Biochemist: The target is a DUF1450 domain-containing protein from Thermanaerosceptrum fracticalcis, with this sequence: MGVRGMVVMEKITVEMCVGTSCHLYGALDLAQVIEEVNMKYPERLEIISRTCLGKCGKGPNVLLAGKLLERITPEELRNEIIQLLRKKEKENESR

The starting binder is a nanobody: QVQLVESGGGLVQAGGSLRLSCAASGSVSSISFWGWYRQAPGKQRELVAAIIGRSIIVYADSVKGRFTISRDNAKNTVYLQMNSLKPGDTAVYYCNLLQKIDGELYDYWGQGTQVTVSS

Here is the predicted structure of the unmutated complex.
């Protein structure tokens, strides 16, 4: 029997820009980070890939929970995702 | 050095299905983009679908819900299952593998396979 009344946590959305109009080189490194985090925190990320976020010439772009992160490095992305996961856990614990 | 060998193209009636295969002749890095582009006469080449890394998948809006990309690591092959084909899907389909090995970027293309969808 599962836990009755358990709050269904909404996954954190990670949207990445790929395709011909984007800088694919940077996107490959970011994808590796996203996959590593997804393996460590299963069922916590919703990964969405799009062909363009409207700013393809400014380097690799990610929308993390709706926030546009331009020219983000792999390490910065990892830290941002983990910080957000920890924040969501603290918010859930306070309920 | 990686070579990509495509197969599965052909002539099909509208509403029909085709499955494209692309076999790679070498190691595919976990840091990779492996998928399909298409080009119709007089048009620019466009991304159709790709697998990024191990599991991240992107589709062009025009094929979502109709096309499915998958890979078989044991066979070192990527597939494009194309269902509910429309005349507008008529194009040469190219397999593309872009990968990063030891900090270097390598970009490989297949020869192309024709897909023709008749009304």
């Amino acid at each position: 029997m599962g836990v009755r009344g358990m709050v269904v946590m909404e996954k954190i959305t990670v949207e990445m820009c790929v395709g011909t109009s984007c800088h694919l080189y940077g996107a490959l490194d970011l994808a590796q980070v996203i996959e590593e985090v997804n393996m460590k925190y299963p069922e916590r990320l919703e990964i969405i890939s799009r062909t363009c976020l409207g700013k393809c010439g400014k380097g690799p772009n990610v929308l993390l929970a709706g926030k546009l992160l331009e020219r983000i490095t792999p390490e910065e992305l990892r830290n941002e995702i983990i910080q957000l996961l920890r924040k969501k856990e603290k918010e859930n614990e306070s309920r | 050095q990686v070579q990509l060998v495509e197969s599965g193209g052909g002539l099909v009636q509208a509403g029909g299905s085709l499955r494209l295969s692309c076999a790679a002749s070498g190691s595919v890095s976990s840091i990779s983009f492996w998928g399909w582009y298409r080009q119709a006469p007089g048009k620019q080449r466009e991304l159709v679908a790709a697998i990024i890394g191990r599991s991240i998948i992107v589709y062009a809006d025009s094929v979502k819900g109709r096309f499915t990309i998958s890979r078989d690591n044991a066979k070192n092959t990527v597939y494009l299952q194309m269902n509910s084909l429309k005349p507008g899907d008529t194009a040469v389909y190219y397999c593309n593998l872009l990968q990063k090995i030891d900090g270097e970027l390598y970009d490989y293309w297949g020869q192309g396979t024709q897909v023709t969808v008749s009304s």

How does it sit?

Structural biologist: Every structure and binding outcome here is a prediction, with nothing measured. Numbering runs sequentially along each chain, without an antibody scheme. The binder's CDR1 and CDR3 meet the target's helical residues L24, Y25, L28 and Q32, and binder K100 forms a salt bridge with target D29. CDR2 hydrogen-bonds to target E35, rests I56 against A31, I34, E35 and I47, and lays V58 on strand residues V18 and S49. Framework Y37 touches target T20.

Biochemist: Do the replacements R54H and L105F make this a better binder?

Structural biologist: Yes, they are predicted to. In CDR2, H54 keeps the backbone hydrogen bond to target E35 and adds another. In CDR3, leucine touched only target Y25, whereas the broader F105 ring also covers L28. Framework L47 picks up target T51. Either replacement could be responsible, and both enter the current lead.

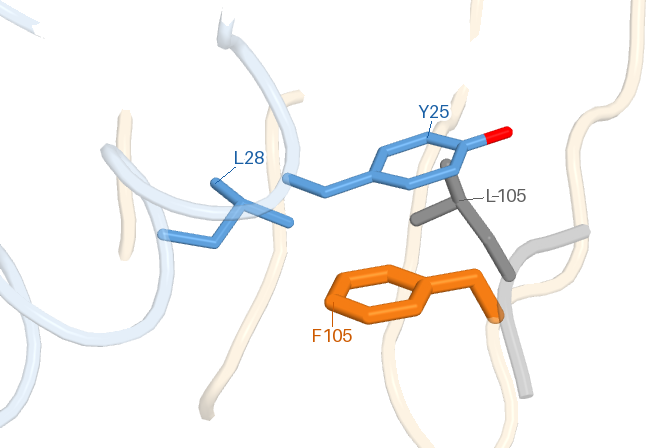
L105F beside target Y25 and L28, with the old side chain gray, the new one orange and target residues blue. These views use one predicted model apiece and draw its polar contacts as dashes; the discussion ignores those that don't recur across predictions.

Biochemist: Suppose I say that S55H with L98Y would impair recognition. True?

Structural biologist: True, predicted recognition is impaired. H55 leans on target E35 but lacks serine's side-chain hydrogen bond. In CDR3, Y98 bonds to the backbone of target H23 and keeps L28, but gives up leucine's contacts with L24 and Y25. Tyrosine may be too long for that patch.

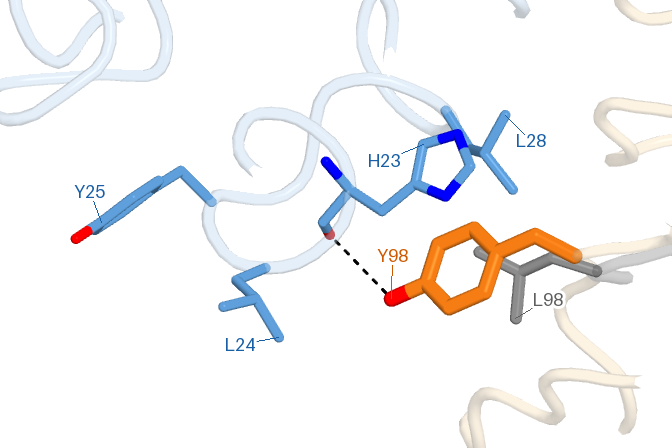
L98Y with target H23, L24, Y25 and L28.

Biochemist: Briefly, I31T, S55P and F105Y, and binding?

Structural biologist: They impair it, in the prediction. The smaller T31 in CDR1 loses target Q32. P55, with neither a hydroxyl nor a backbone NH, loses the hydrogen bonds to target E35. Y105 gains bonds to target D29 and the Y25 backbone, apparently too little to compensate.

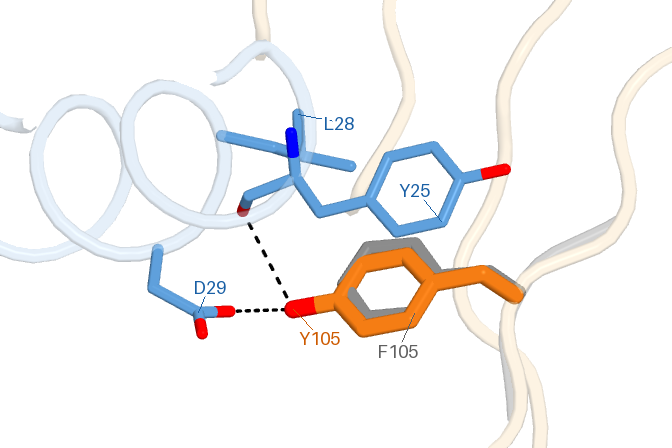
F105Y with target Y25, L28 and D29.

Biochemist: Does a candidate with F33L, I57S and V58E bind better?

Structural biologist: No, it is predicted to be far worse, with no reliable placement on the target. In the current lead, F33 covers target V18 and L24, I57 grazes S49, and V58 lies against S49 and R50. Losing a ring or crowding a charge against the strand could be costly, but there are no new contacts to judge by.

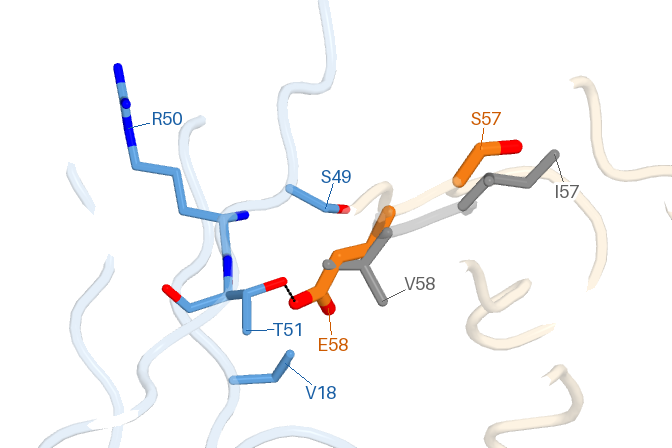
V58E and I57S with target V18, S49, R50 and T51.

Biochemist: S32N, I52L and L98I would impair recognition. True?

Structural biologist: Not true; predicted recognition improves. N32 in CDR1 settles against target L28, which serine only brushed. In CDR2, L52 turns glancing contacts into packing against target V18, L28 and A31, suggesting that leucine's shape suits this nonpolar surface. I98 keeps L24, Y25 and L28. Binder D107 also bonds to target Y25 and F105 reaches D29, though I31 loses its contacts. This becomes the current lead.

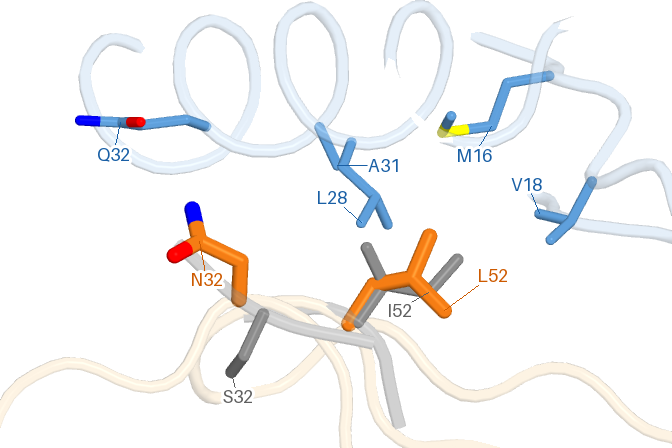
I52L and S32N with target M16, V18, L28, A31 and Q32.

Biochemist: What do F33L, I56L and F105Y do to binding?

Structural biologist: They are expected to impair it. L33 keeps target L24 but drops L28, and L56 drops I34. Y105 bonds to target D29 but leaves L28, as do binder L52 and I98. Although binder I31 returns to L28, thinner coverage there is a plausible cause.

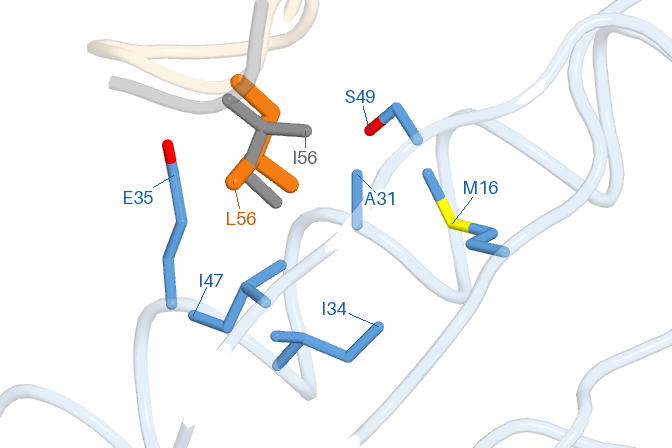
I56L with target M16, A31, I34, E35, I47 and S49.

Biochemist: Do F33D and F105W make it a better binder?

Structural biologist: No, a far worse one by prediction, and no dependable complex emerges. Aspartate puts a charge where F33 met target L24 and L28, and tryptophan needs more room than F105 beside Y25, L28 and D29. Either might disrupt the fit.

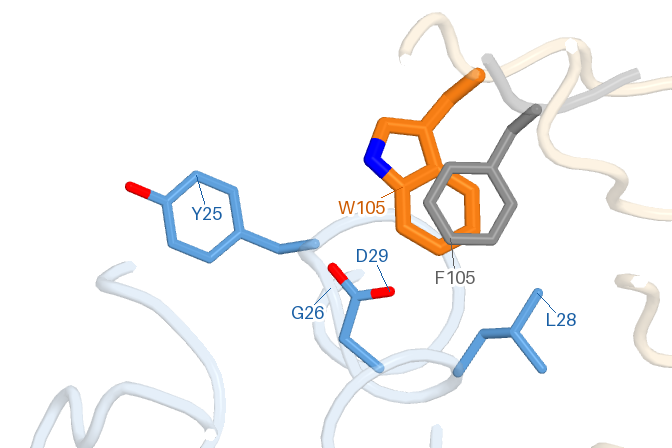
F105W with target Y25, G26, L28 and D29.

Biochemist: N32S, I98L and F105E would impair recognition. True?

Structural biologist: True, according to the prediction. S32 only skims target L28, and L98 loses it. E105 keeps Y25 but leaves L28 and D29, and binder D107 loses its bond to Y25. Glutamate probably suits neither a leucine neighbour nor an acidic one.

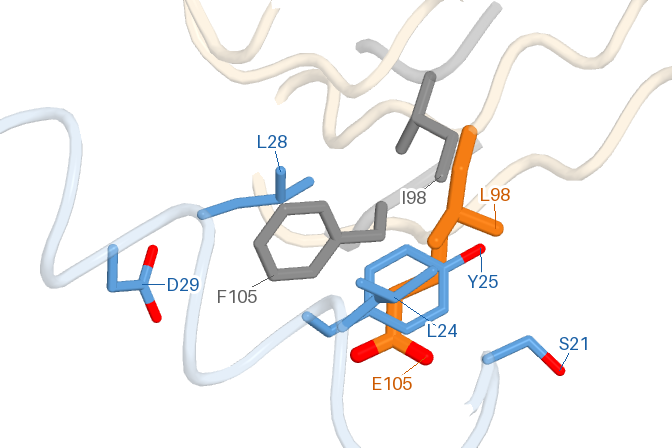
I98L and F105E with target S21, L24, Y25, L28 and D29.

Biochemist: And just I98L with F105E, keeping N32?

Structural biologist: That impairs predicted binding severely. L98 matches isoleucine's contacts this time, while E105 again holds only target Y25 and the D107 bond disappears, which casts suspicion on the glutamate. The contacts don't explain why the drop is larger with N32 retained.

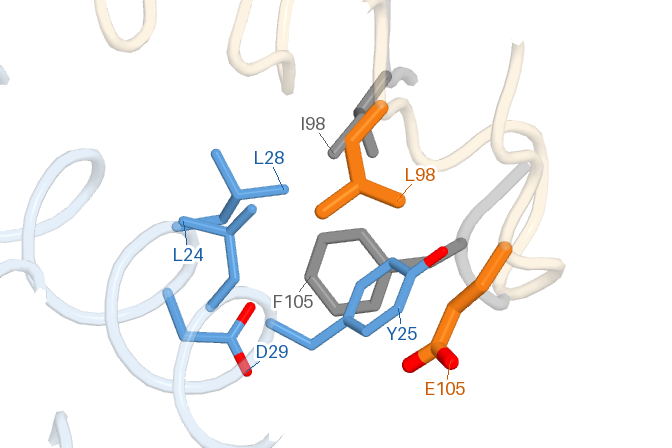
I98L and F105E with target L24, Y25, L28 and D29.

Biochemist: Do L52I, H54R and I98F improve the binder?

Structural biologist: No, the prediction is far worse. I52 keeps target V18 but loses L28 and A31, and R54 retains only the backbone bond to E35. F98 touches the same residues as isoleucine, yet binder F33 loses target L28 and D107 loses Y25, so its bulk may displace its neighbours.

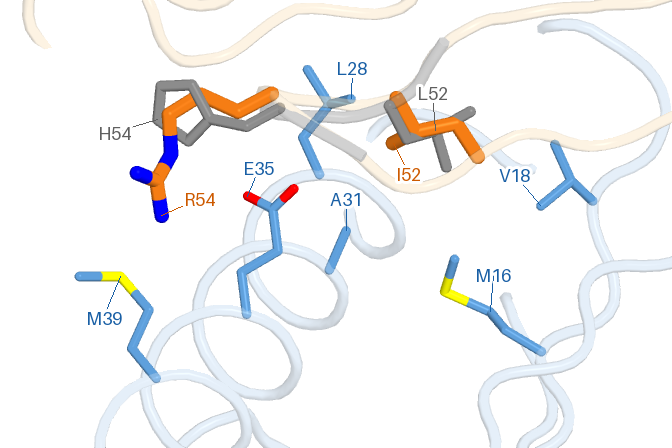
L52I and H54R with target M16, V18, L28, A31, E35 and M39.

Biochemist: G53I, S55I and V58T, all in CDR2, would impair recognition. True?

Structural biologist: Not true; modelled recognition improves. Glycine hardly reached target E35, while I53 lies across A31, Q32 and E35. I55 trades serine's side-chain bond for packing on E35 but keeps the backbone bond, and binder I56 adds its own. T58, shaped like valine but bearing a hydroxyl, gives up target V18, bonds to S49 and stays against R50 and T51. Filling space and satisfying a polar partner may both help. All three join the current lead.

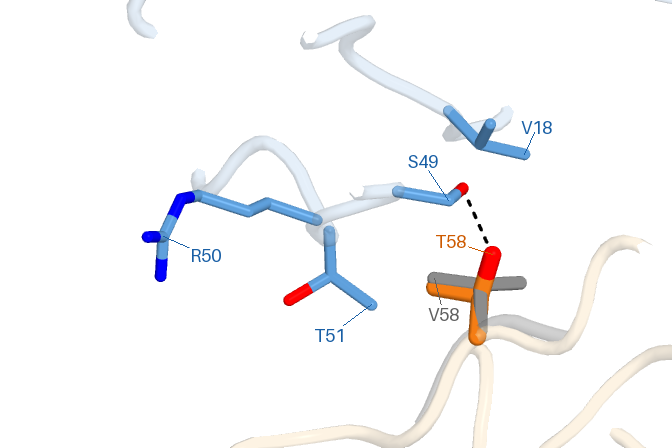
V58T with target V18, S49, R50 and T51.

Biochemist: Briefly, I55V, I56V and F105I?

Structural biologist: They sharply impair predicted binding. V55 and V56 both lose their backbone bonds to target E35. V56 keeps only I47, shedding A31, I34 and E35, and I105 keeps only Y25. These side chains remain hydrophobic but seem too short to span the same surface.

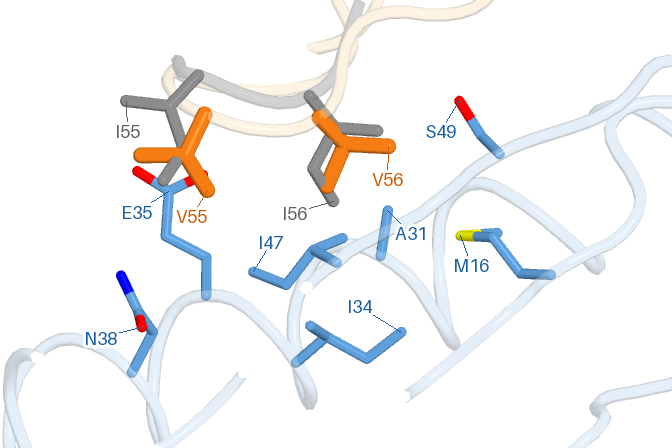
I56V and I55V with target M16, A31, I34, E35, N38, I47 and S49.

Biochemist: Do F33M, I56M and I98Y make a better binder?

Structural biologist: No, a much worse one is predicted. M33 shifts from target L24 and L28 to V18 and H23. M56 reaches M16 but loses I34 and E35, including the backbone bond. Y98 again bonds to H23 at the expense of L24 and Y25. The longer side chains appear to find new partners by abandoning useful ones.

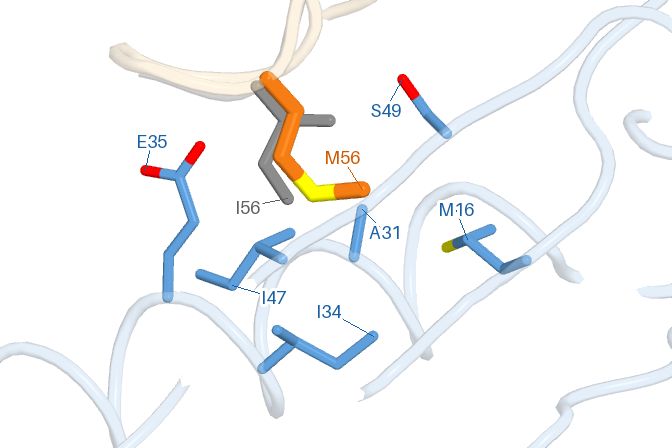
I56M with target M16, A31, I34, E35, I47 and S49.

Biochemist: I56G with T58I would impair recognition. True?

Structural biologist: True, and the predicted loss is large. G56 makes no lasting contact where isoleucine bridged the target's helix and strand. I58 gains target V18 but cannot hydrogen-bond to S49. Binder L52 and I53 also come away from target A31, suggesting that the loop loses its seating.

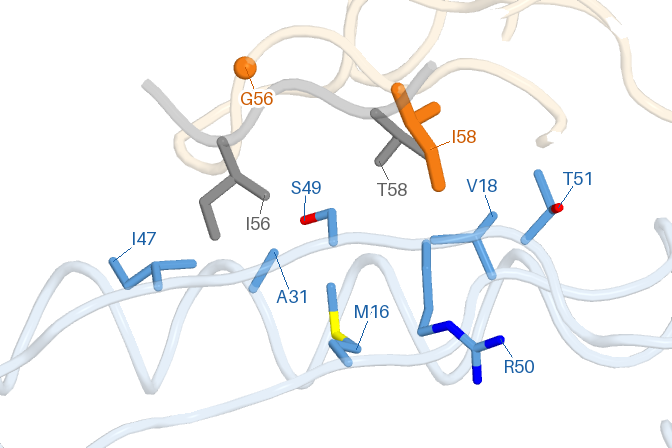
T58I and I56G with target M16, V18, A31, I47, S49, R50 and T51.

Biochemist: How about N32Y, L52Y and K100Q?

Structural biologist: They greatly impair predicted binding, leaving the binder's position uncertain. N32 and L52 already sit against target L28, so tyrosines might crowd it, and neutral glutamine cannot reproduce K100's salt bridge to target D29. The effects can't be separated.

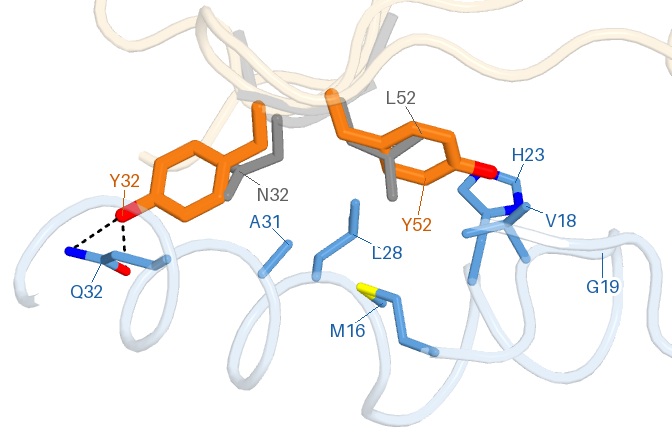
L52Y and N32Y with target M16, V18, G19, H23, L28, A31 and Q32.

Biochemist: Do I53G and F105E give a better binder?

Structural biologist: No, a far worse one in the prediction. G53 vacates target A31 and Q32 and scarcely meets E35, while E105 once more holds only Y25. Binder F33 and L52 also lose target L28. Both loops give up nonpolar contact, which likely explains the drop.

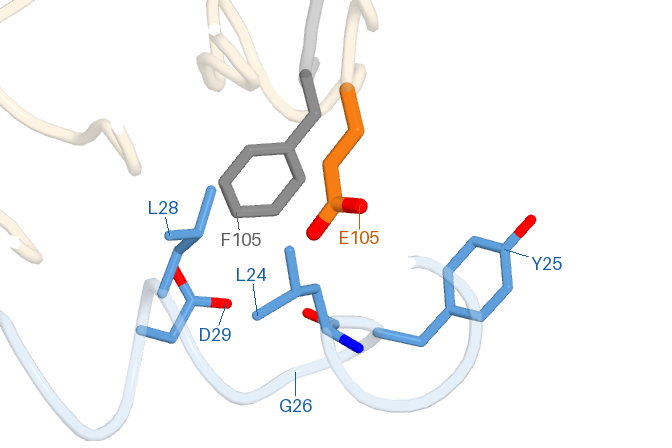
F105E with target L24, Y25, G26, L28 and D29.

Biochemist: F33L, I56T and F105Y would impair recognition. True?

Structural biologist: True, computed recognition is impaired. L33 loses target L24. T56 hydrogen-bonds to E35 but gives up isoleucine's packing, including A31, I34 and I47. Y105 keeps its packing and adds bonds to Y25 and D29. Extra hydrogen bonds seem not to repay the lost hydrophobic contact.

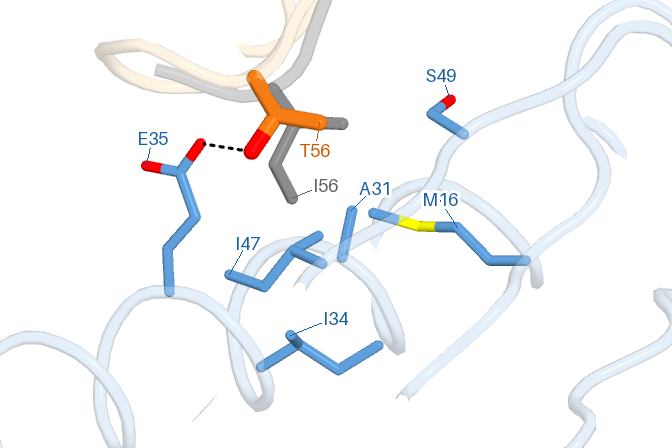
I56T with target M16, A31, I34, E35, I47 and S49.

Biochemist: Which candidate is best overall?

Structural biologist: The one carrying S32N, I52L, G53I, R54H, S55I, V58T, L98I and L105F. It has a confidently modelled interface and is predicted to bind far better than the start: QVQLVESGGGLVQAGGSLRLSCAASGSVSSINFWGWYRQAPGKQRELVAAILIHIIITYADSVKGRFTISRDNAKNTVYLQMNSLKPGDTAVYYCNLIQKIDGEFYDYWGQGTQVTVSS

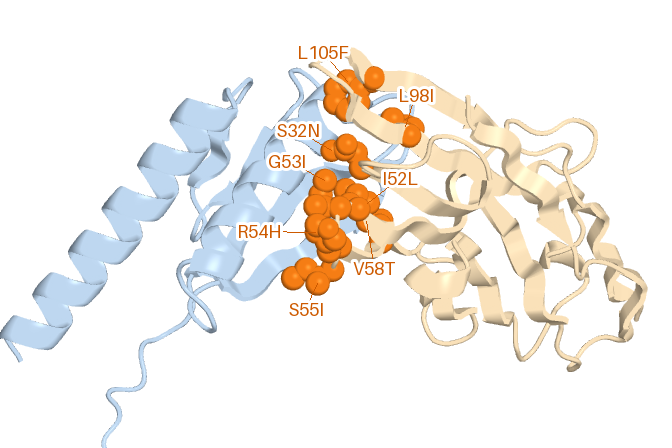
The whole final complex, with the target pale blue, the binder pale orange and side chains that differ from the start as orange spheres.

Biochemist: So what does this target want from a binder?

Structural biologist: The predictions favor close nonpolar coverage of its helical face, though replacements come in groups, so individual preferences are inferences. Around target L24, Y25 and L28, they favor phenylalanine at binder positions 33 and 105 and isoleucine at 98, with K100 paired to target D29. The case for N32 is mixed.

In CDR2, they favor L52 against target V18, L28 and A31, I53 along the helix, and I56 reaching between target I34 and I47. H54, I55 and I56 hold target E35 through backbone hydrogen bonds, and the small, polar T58 suits target S49.

They disfavor acidic residues at binder 33 or 105, large aromatics at 52 or 98, proline at 55, shrinking 53, shortening or reshaping 56, and gaining hydrogen bonds at the cost of hydrophobic packing.